Researcher: The target is a DUF3572 domain-containing protein from Devosia, possibly just one domain of it, and the binder is a nanobody.

The target sequence: MTFTSRFPEDEKKQKSTSHKQFAEAALGYLAAAPDELARFMAAAGYDPDQLRSAIDSNELDLALMDYFATNEPALLAMCSNMKLDVESFMAAWRRLNGAL

The starting nanobody: EVQLQESGGGLVQAGGSLRLSCAASGSTISDYIMGWYRQAPGKQREVVAVILPSGFTYYVDSVKGRFTISRDNAKNTVYLQMNSLKPEDTAVYYCNVLGLLSDSPGEWGKGTLVTVSS

Predicted starting complex, target first:
Amino acid sequence: MTFTSRFPEDEKKQKSTSHKQFAEAALGYLAAAPDELARFMAAAGYDPDQLRSAIDSNELDLALMDYFATNEPALLAMCSNMKLDVESFMAAWRRLNGAL
Amino acid sequence: EVQLQESGGGLVQAGGSLRLSCAASGSTISDYIMGWYRQAPGKQREVVAVILPSGFTYYVDSVKGRFTISRDNAKNTVYLQMNSLKPEDTAVYYCNVLGLLSDSPGEWGKGTLVTVSS
């Protein structure tokens, strides 16, 4: 893998936009799954007011992606319901975490 | 502090349609995650549909393709269009602000009864 040619300016924009789409879908799924939402909030340390204030923040997006990336059964259920490709989700998550 | 009032319920034949309204006052709802929920007799309340501030929507599988949640921020109102109604949709329907659910059990609206006859 040639690292230096991997992230031109256009690809950085694409990657950032791509992870926001996954985080949005994850939040939509949780909003319709109260038990899973409660588990996410407990794991990530949000109360309801903090969650509302954090909507659209990069911090919440990362927390959402981390939660699902580290909980395979929840990830598979969410991706199935939201018609997302699991491997694309994981690739976006790995890019956010700087995996090399 | 947001106050919610559900309306639009009633008795309808199977295959029919209803449109529920959730009028909000006391606070603007444009920044809130809003949801419709229902509770059938003797059952736990369940989520039906949610809408995010971005306009993104999600539906429980049993209503996908039949129900549509929408928001009119100018009217501070959330709607649930229910088409192709089935007797299994019979329930009291509630709207609520998701970001407040876990802390205040008394924040549910009065609800609106939907009865679908066969």

Where does it sit?

Modeller: On a largely helical surface, with hydrophobic residues such as Leu27, Ile55 and Met82, small ones such as Gly28 and Ala32, and the charged Glu24 and Arg52. CDR2 supplies most contacts, with nanobody residues numbered sequentially. All structures and outcomes here are model predictions, and experiments might show something different.

Researcher: What happens if we mutate the binder's proline 53 to arginine and tyrosine 58 to lysine?

Modeller: Predicted affinity is much lower. Pro53 originally rests against the target's Ile55, while Tyr58 covers Gly28, Tyr29, Ala32 and Met82 and hydrogen-bonds to Asn81. The variant cannot be placed reliably. Positive charges may suit these mostly nonpolar spots poorly. The starting design remains our reference, the best so far.

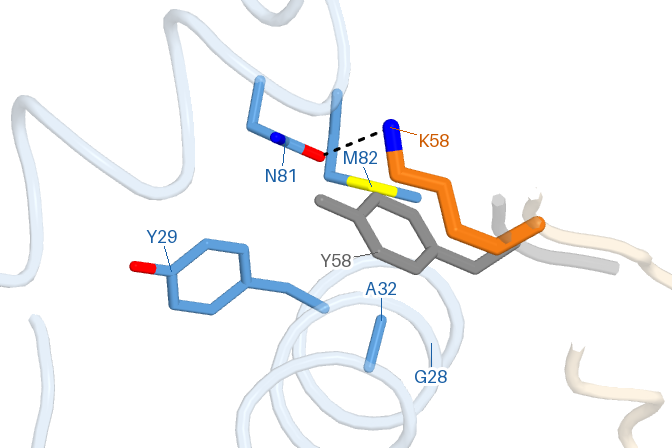
Tyrosine 58 to lysine near target Gly28, Tyr29, Ala32, Asn81 and Met82, with the old side chain gray, the new one orange and target residues blue. These views use one predicted model apiece and draw its polar contacts as dashes; the text follows the consensus of the predictions, so the two can differ.

Researcher: And isoleucine 33 to leucine with phenylalanine 56 to tyrosine?

Modeller: The pair is predicted to be strongly deleterious, so the reference stands. Ile33 contacts the target's Leu27 and Ile55, and Phe56 lies over Glu24, Ala25, Gly28 and Met82. The variant's position is uncertain. An added hydroxyl may fit badly against that helix, but the two mutations cannot be separated.

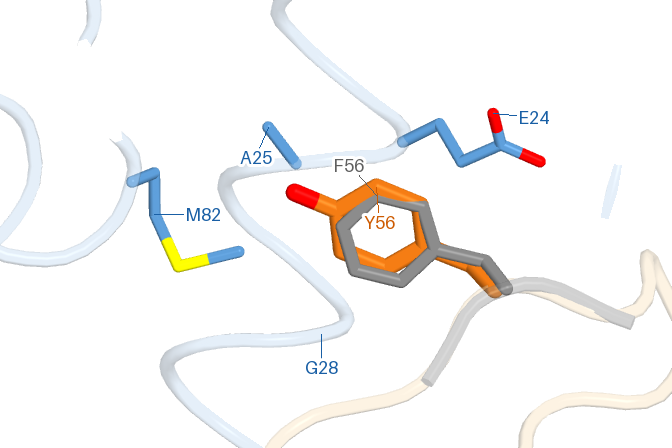
Phenylalanine 56 to tyrosine, overlaid on the earlier pose, with target Glu24, Ala25, Gly28 and Met82.

Researcher: What about aspartate 31 to threonine and leucine 98 to aspartate?

Modeller: This step is predicted to be neutral and is not kept. Either residue at 31 only grazes the target's Arg52 and Ile55. Position 98, in CDR3, trades contact with Leu37 for contact with Arg52, without a salt bridge. The loss and gain may cancel.

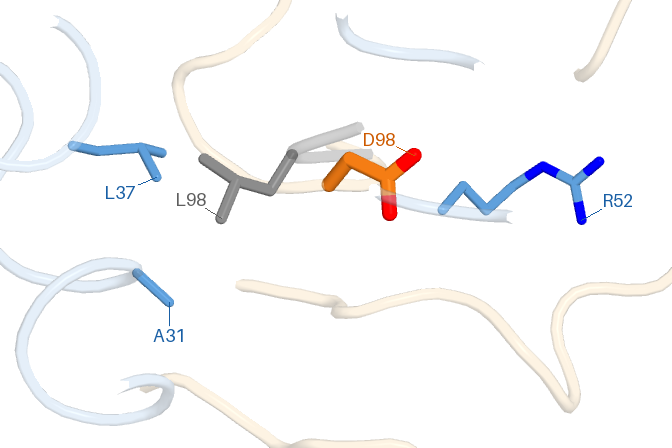
Leucine 98 to aspartate, with target Ala31, Leu37 and Arg52.

Researcher: Suppose we change leucine 52 to proline, phenylalanine 56 to leucine and tyrosine 58 to alanine.

Modeller: The predicted effect is strongly negative, and we drop all three. Leu52 normally meets the target's Leu27 and Gly28, beside the surface covered by both aromatic rings. No dependable binding arrangement emerges. Smaller side chains probably leave that helix underfilled, and proline could distort CDR2.

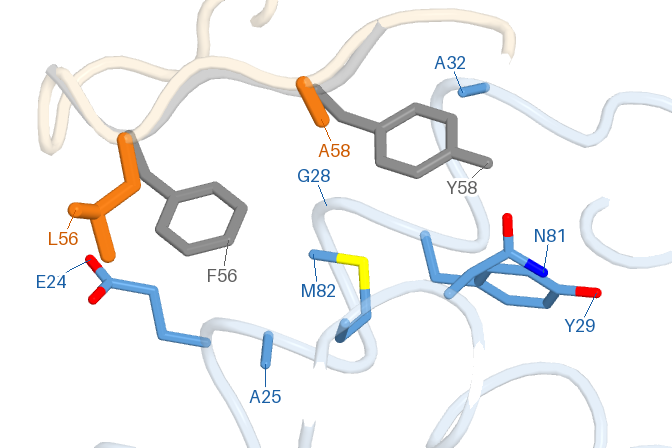
Tyrosine 58 to alanine and phenylalanine 56 to leucine, overlaid on the earlier pose, with target Glu24, Gly28, Ala32 and Met82.

Researcher: How about leucine 52 to isoleucine, proline 53 to isoleucine and phenylalanine 56 to arginine?

Modeller: Predicted affinity is far lower, leaving the reference in place. With the pose unresolved, there is no sign that arginine pairs usefully with the target's Glu24. Losing the ring over Ala25 and Gly28, or the proline's rigidity beside Ile55, could be responsible.

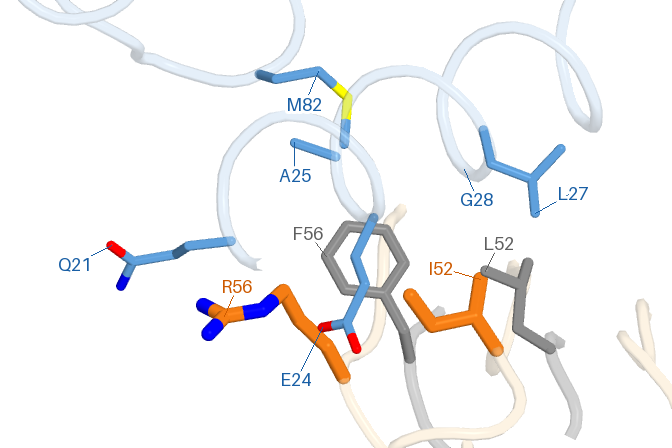
Phenylalanine 56 to arginine and leucine 52 to isoleucine, with target Gln21, Glu24, Leu27, Gly28 and Met82.

Researcher: What of tyrosine 58 to phenylalanine, leucine 101 to glycine and glycine 106 to aspartate?

Modeller: They are predicted to be deleterious and are discarded. Phenylalanine lacks the hydroxyl to hydrogen-bond with the target's Asn81. Leu101 and Gly106 have no lasting target contacts but could shape CDR3. The variant's placement is too doubtful to tell which matters.

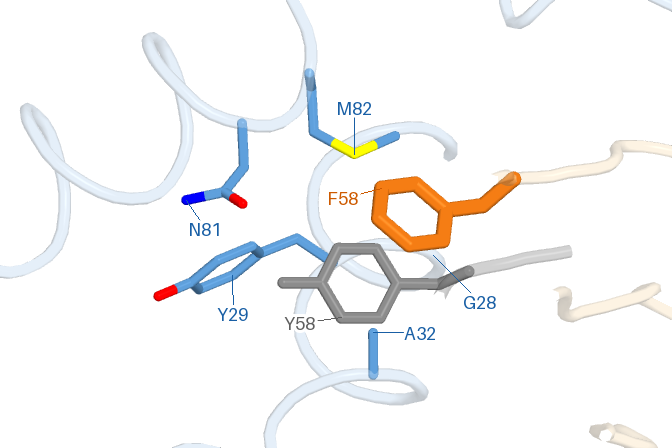
Tyrosine 58 to phenylalanine, with target Gly28, Tyr29, Ala32, Asn81 and Met82.

Researcher: And aspartate 31 to arginine with leucine 100 to histidine?

Modeller: Predicted affinity is essentially unchanged, so the reference stays. The pose shifts, and Arg31 brushes the target's Ser53 as well as Arg52 and Ile55. Neither residue at 100 holds a contact. Position 31 seems too peripheral for even a charge reversal to count.

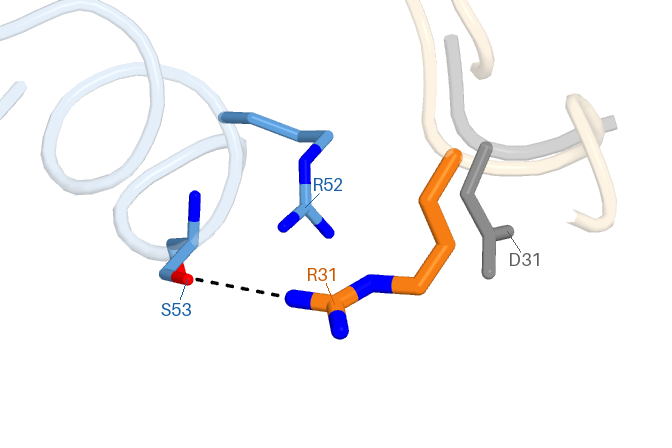
Aspartate 31 to arginine, with target Arg52 and Ser53.

Researcher: What do aspartate 31 to asparagine and tyrosine 32 to aspartate do?

Modeller: Their predicted effect is positive, and this becomes the reference. Tyr32 simply leans on the target's Arg52, whereas Asp32 keeps that contact and adds a salt bridge. Asn31 only skims Ile55. The charge pairing is the likely explanation, although it is not tested alone.

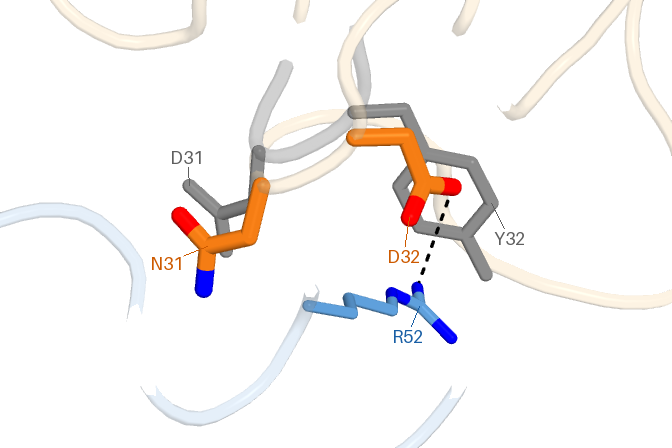
Tyrosine 32 to aspartate and aspartate 31 to asparagine, with target Arg52.

Researcher: From there, leucine 98 to tryptophan and leucine 100 to glycine?

Modeller: The combination is predicted to be neutral and is not adopted. Leu98 now hardly reaches the target's Leu37, while tryptophan spans Leu51, Arg52 and Ile55. Ile33 also gains contact with the target's Ala31. Glycine gives up faint contacts with Pro34 and Leu37. The extra contacts do not explain the flat result.

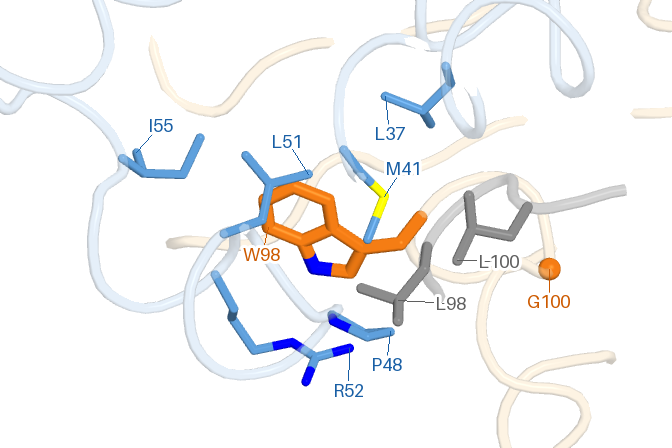
Leucine 98 to tryptophan and leucine 100 to glycine, with target Leu37, Leu51, Arg52 and Ile55.

Researcher: What if leucine 98 to tryptophan is paired with proline 53 to isoleucine?

Modeller: Predicted affinity is sharply lower, and we keep the reference. The variant has no trustworthy pose. Since tryptophan is tolerated in the previous step, suspicion falls on losing Pro53, which may hold the CDR2 turn against the target's Ile55. That step also has Gly100, however, so the comparison is imperfect.

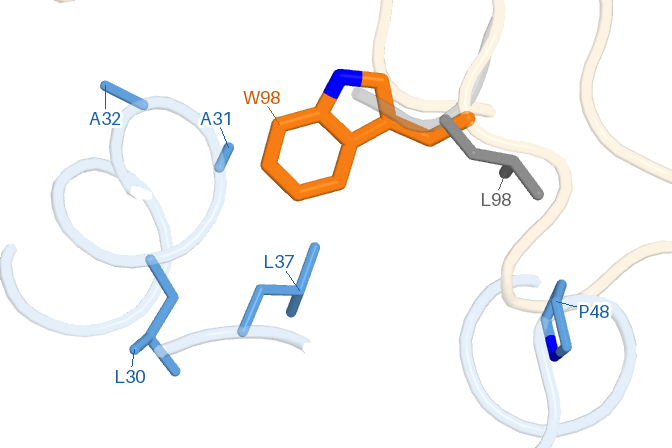
Leucine 98 to tryptophan, overlaid on the earlier pose, with target Leu30, Ala31, Leu37 and Pro48.

Researcher: Consider isoleucine 33 to tyrosine, leucine 52 to glutamate and serine 54 to threonine.

Modeller: These are predicted to be highly deleterious and are set aside. In the reference, Leu52 touches the target's Glu24 and Ser54 hydrogen-bonds to it. Glutamate could repel that acid, and tyrosine could crowd Leu27 and Ile55. Both are inferences, as the variant cannot be positioned with confidence.

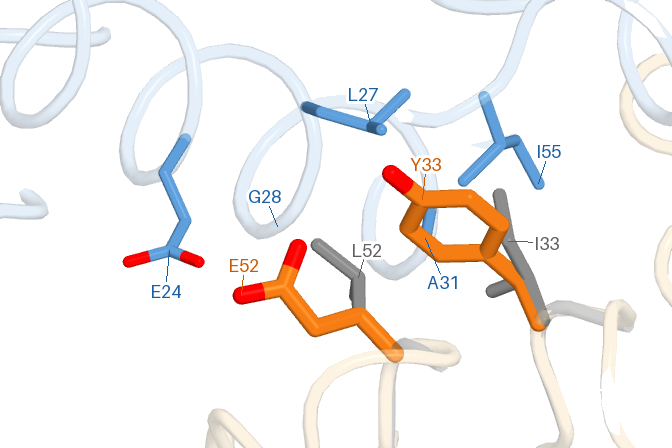
Isoleucine 33 to tyrosine and leucine 52 to glutamate, overlaid on the earlier pose, with target Glu24, Leu27 and Ile55.

Researcher: And phenylalanine 56 to proline with glycine 99 to leucine?

Modeller: The predicted effect is negative, so neither is kept. Phe56 covers the target's Glu24, Ala25 and Met82, while Gly99 has no persistent partner. The new pose is unreliable. Proline removes a broad contact surface, and either mutation could strain its loop.

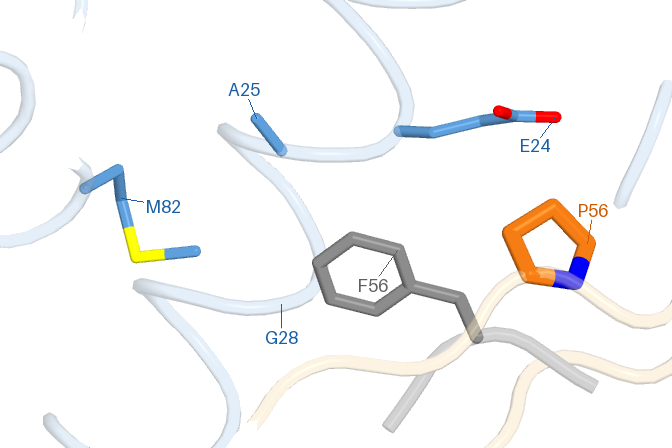
Phenylalanine 56 to proline, with target Glu24, Ala25, Gly28 and Met82.

Researcher: How do tyrosine 58 to asparagine and leucine 100 to tyrosine fare?

Modeller: Predicted affinity is much higher, making this the reference. Asn58 loses the hydrogen bond to the target's Asn81 but forms one to the backbone of Gly28, touching that residue while retaining Ala32 and Met82. Having no side chain, glycine lets a short amide approach closely. Tyr100 exchanges marginal contacts with Pro34 and Leu37 for a place against Arg52, whose flat charged group suits an aromatic ring. Either mutation could supply the gain.

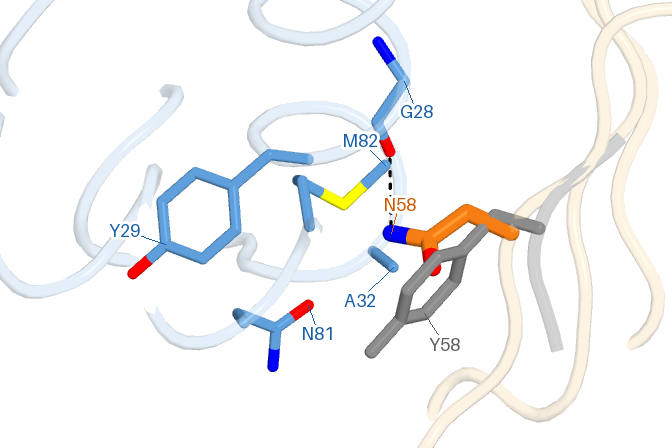
Tyrosine 58 to asparagine, with target Gly28, Tyr29, Ala32, Asn81 and Met82.

Researcher: What about asparagine 31 to aspartate, isoleucine 33 to leucine and asparagine 58 to methionine?

Modeller: The step is predicted to be strongly beneficial and gives a new reference. Asp31 remains peripheral, near the target's Arg52 and Ile55. Leu33 keeps Leu27 and swaps Ile55 for Ala31. Met58 gives up the backbone hydrogen bond and Ala32, but bridges Gly28, Met82 and Phe3 on the target's N-terminal strand, a good setting for a flexible hydrophobic chain.

The pose shifts too. The binder's Tyr37 hydrogen-bonds to the backbone of Ala31, Val47 reaches Phe3 and Leu52 meets Glu24, while Val50 leaves Ala31 and Phe56 leaves Gly28 and Met82. No single mutation can take the credit. Leucine at 33 evidently fits here, which suggests its earlier setback comes from Tyr56 or the different background.

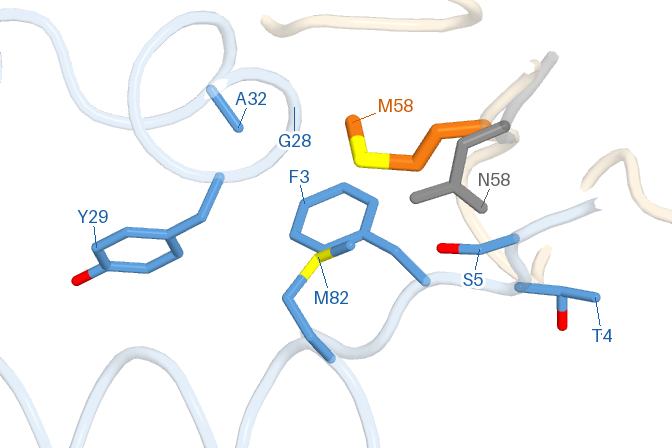
Asparagine 58 to methionine, with the old binder overlaid on the new pose, beside target Phe3, Thr4, Gly28 and Met82.

Researcher: Then leucine 33 to proline, proline 53 to glutamate and leucine 98 to tyrosine?

Modeller: The predicted effect is severely negative, and the reference holds. The nanobody binds in a different pose. Pro33 retains the target's Ala31 but loses Leu27, and Glu53 abandons Ile55 for glancing contact with Ala31 and Ala32. Position 98 moves from Ala31, Leu37 and Leu51 to Leu27 and Gly28. The hydrophobic fit appears disrupted at several points.

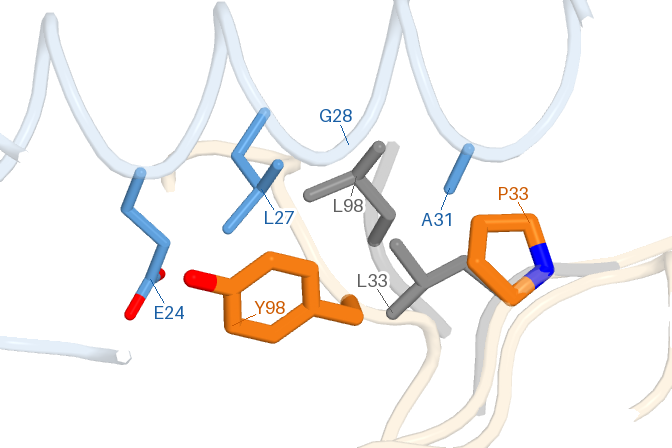
Leucine 98 to tyrosine and leucine 33 to proline, with the old binder overlaid on the new pose, beside target Glu24, Leu27, Gly28 and Ala31.

Researcher: And serine 27 to alanine with tyrosine 59 to phenylalanine?

Modeller: Predicted affinity is about the same, so we leave both out. Alanine loses serine's hydrogen bond to the target's Arg52, and Asp32 loses some close contact there, apparently at little cost. Position 59 bonds to the target's Thr4 backbone to backbone, which needs no hydroxyl.

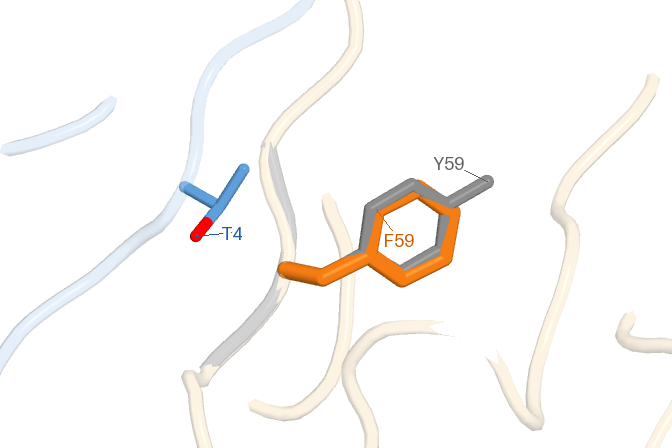
Tyrosine 59 to phenylalanine, with target Thr4.

Researcher: Which design is best overall?

Modeller: The current reference, with a confidently modelled interface and far higher predicted affinity than the start. It carries tyrosine 32 to aspartate, isoleucine 33 to leucine, tyrosine 58 to methionine and leucine 100 to tyrosine.

Its sequence: EVQLQESGGGLVQAGGSLRLSCAASGSTISDDLMGWYRQAPGKQREVVAVILPSGFTMYVDSVKGRFTISRDNAKNTVYLQMNSLKPEDTAVYYCNVLGYLSDSPGEWGKGTLVTVSS

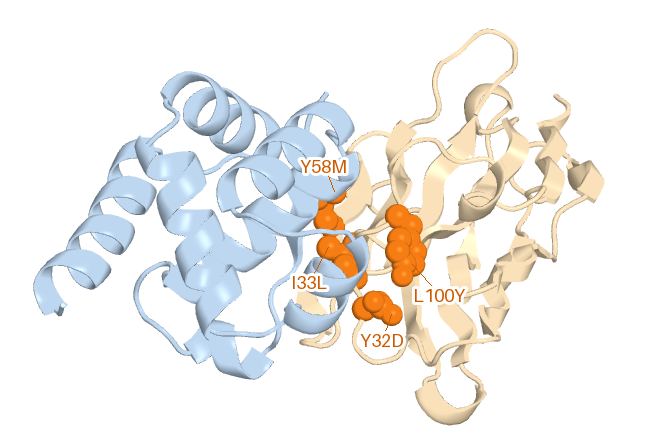
The whole final complex, target pale blue and binder pale orange, with side chains that differ from the start as orange spheres.

Researcher: So what does this target want from a binder?

Modeller: The predictions favor hydrophobic cover for its helices, with polar partners at the edges. Leu33 and Leu98 share the patch formed by the target's Leu27, Ala31, Leu37 and Leu51, while Met58 links Gly28 and Met82 to Phe3. The target's Arg52 suits an acid at 32 and a tyrosine at 100, which hydrogen-bonds to it and to Asp49. Glu24 takes a small hydrogen-bond donor, Ser54. The target's N-terminal stretch pairs with the backbone of binder residues 57, 59 and 61, and Asp61 also forms a salt bridge with Lys83.

Position 31 seems permissive. The predictions argue against replacing Leu52, Pro53 or Phe56, especially with charged residues, and against new prolines in the contact loops. Those warnings come from combined mutations, but every variant altering one of those three CDR2 residues has lower predicted affinity.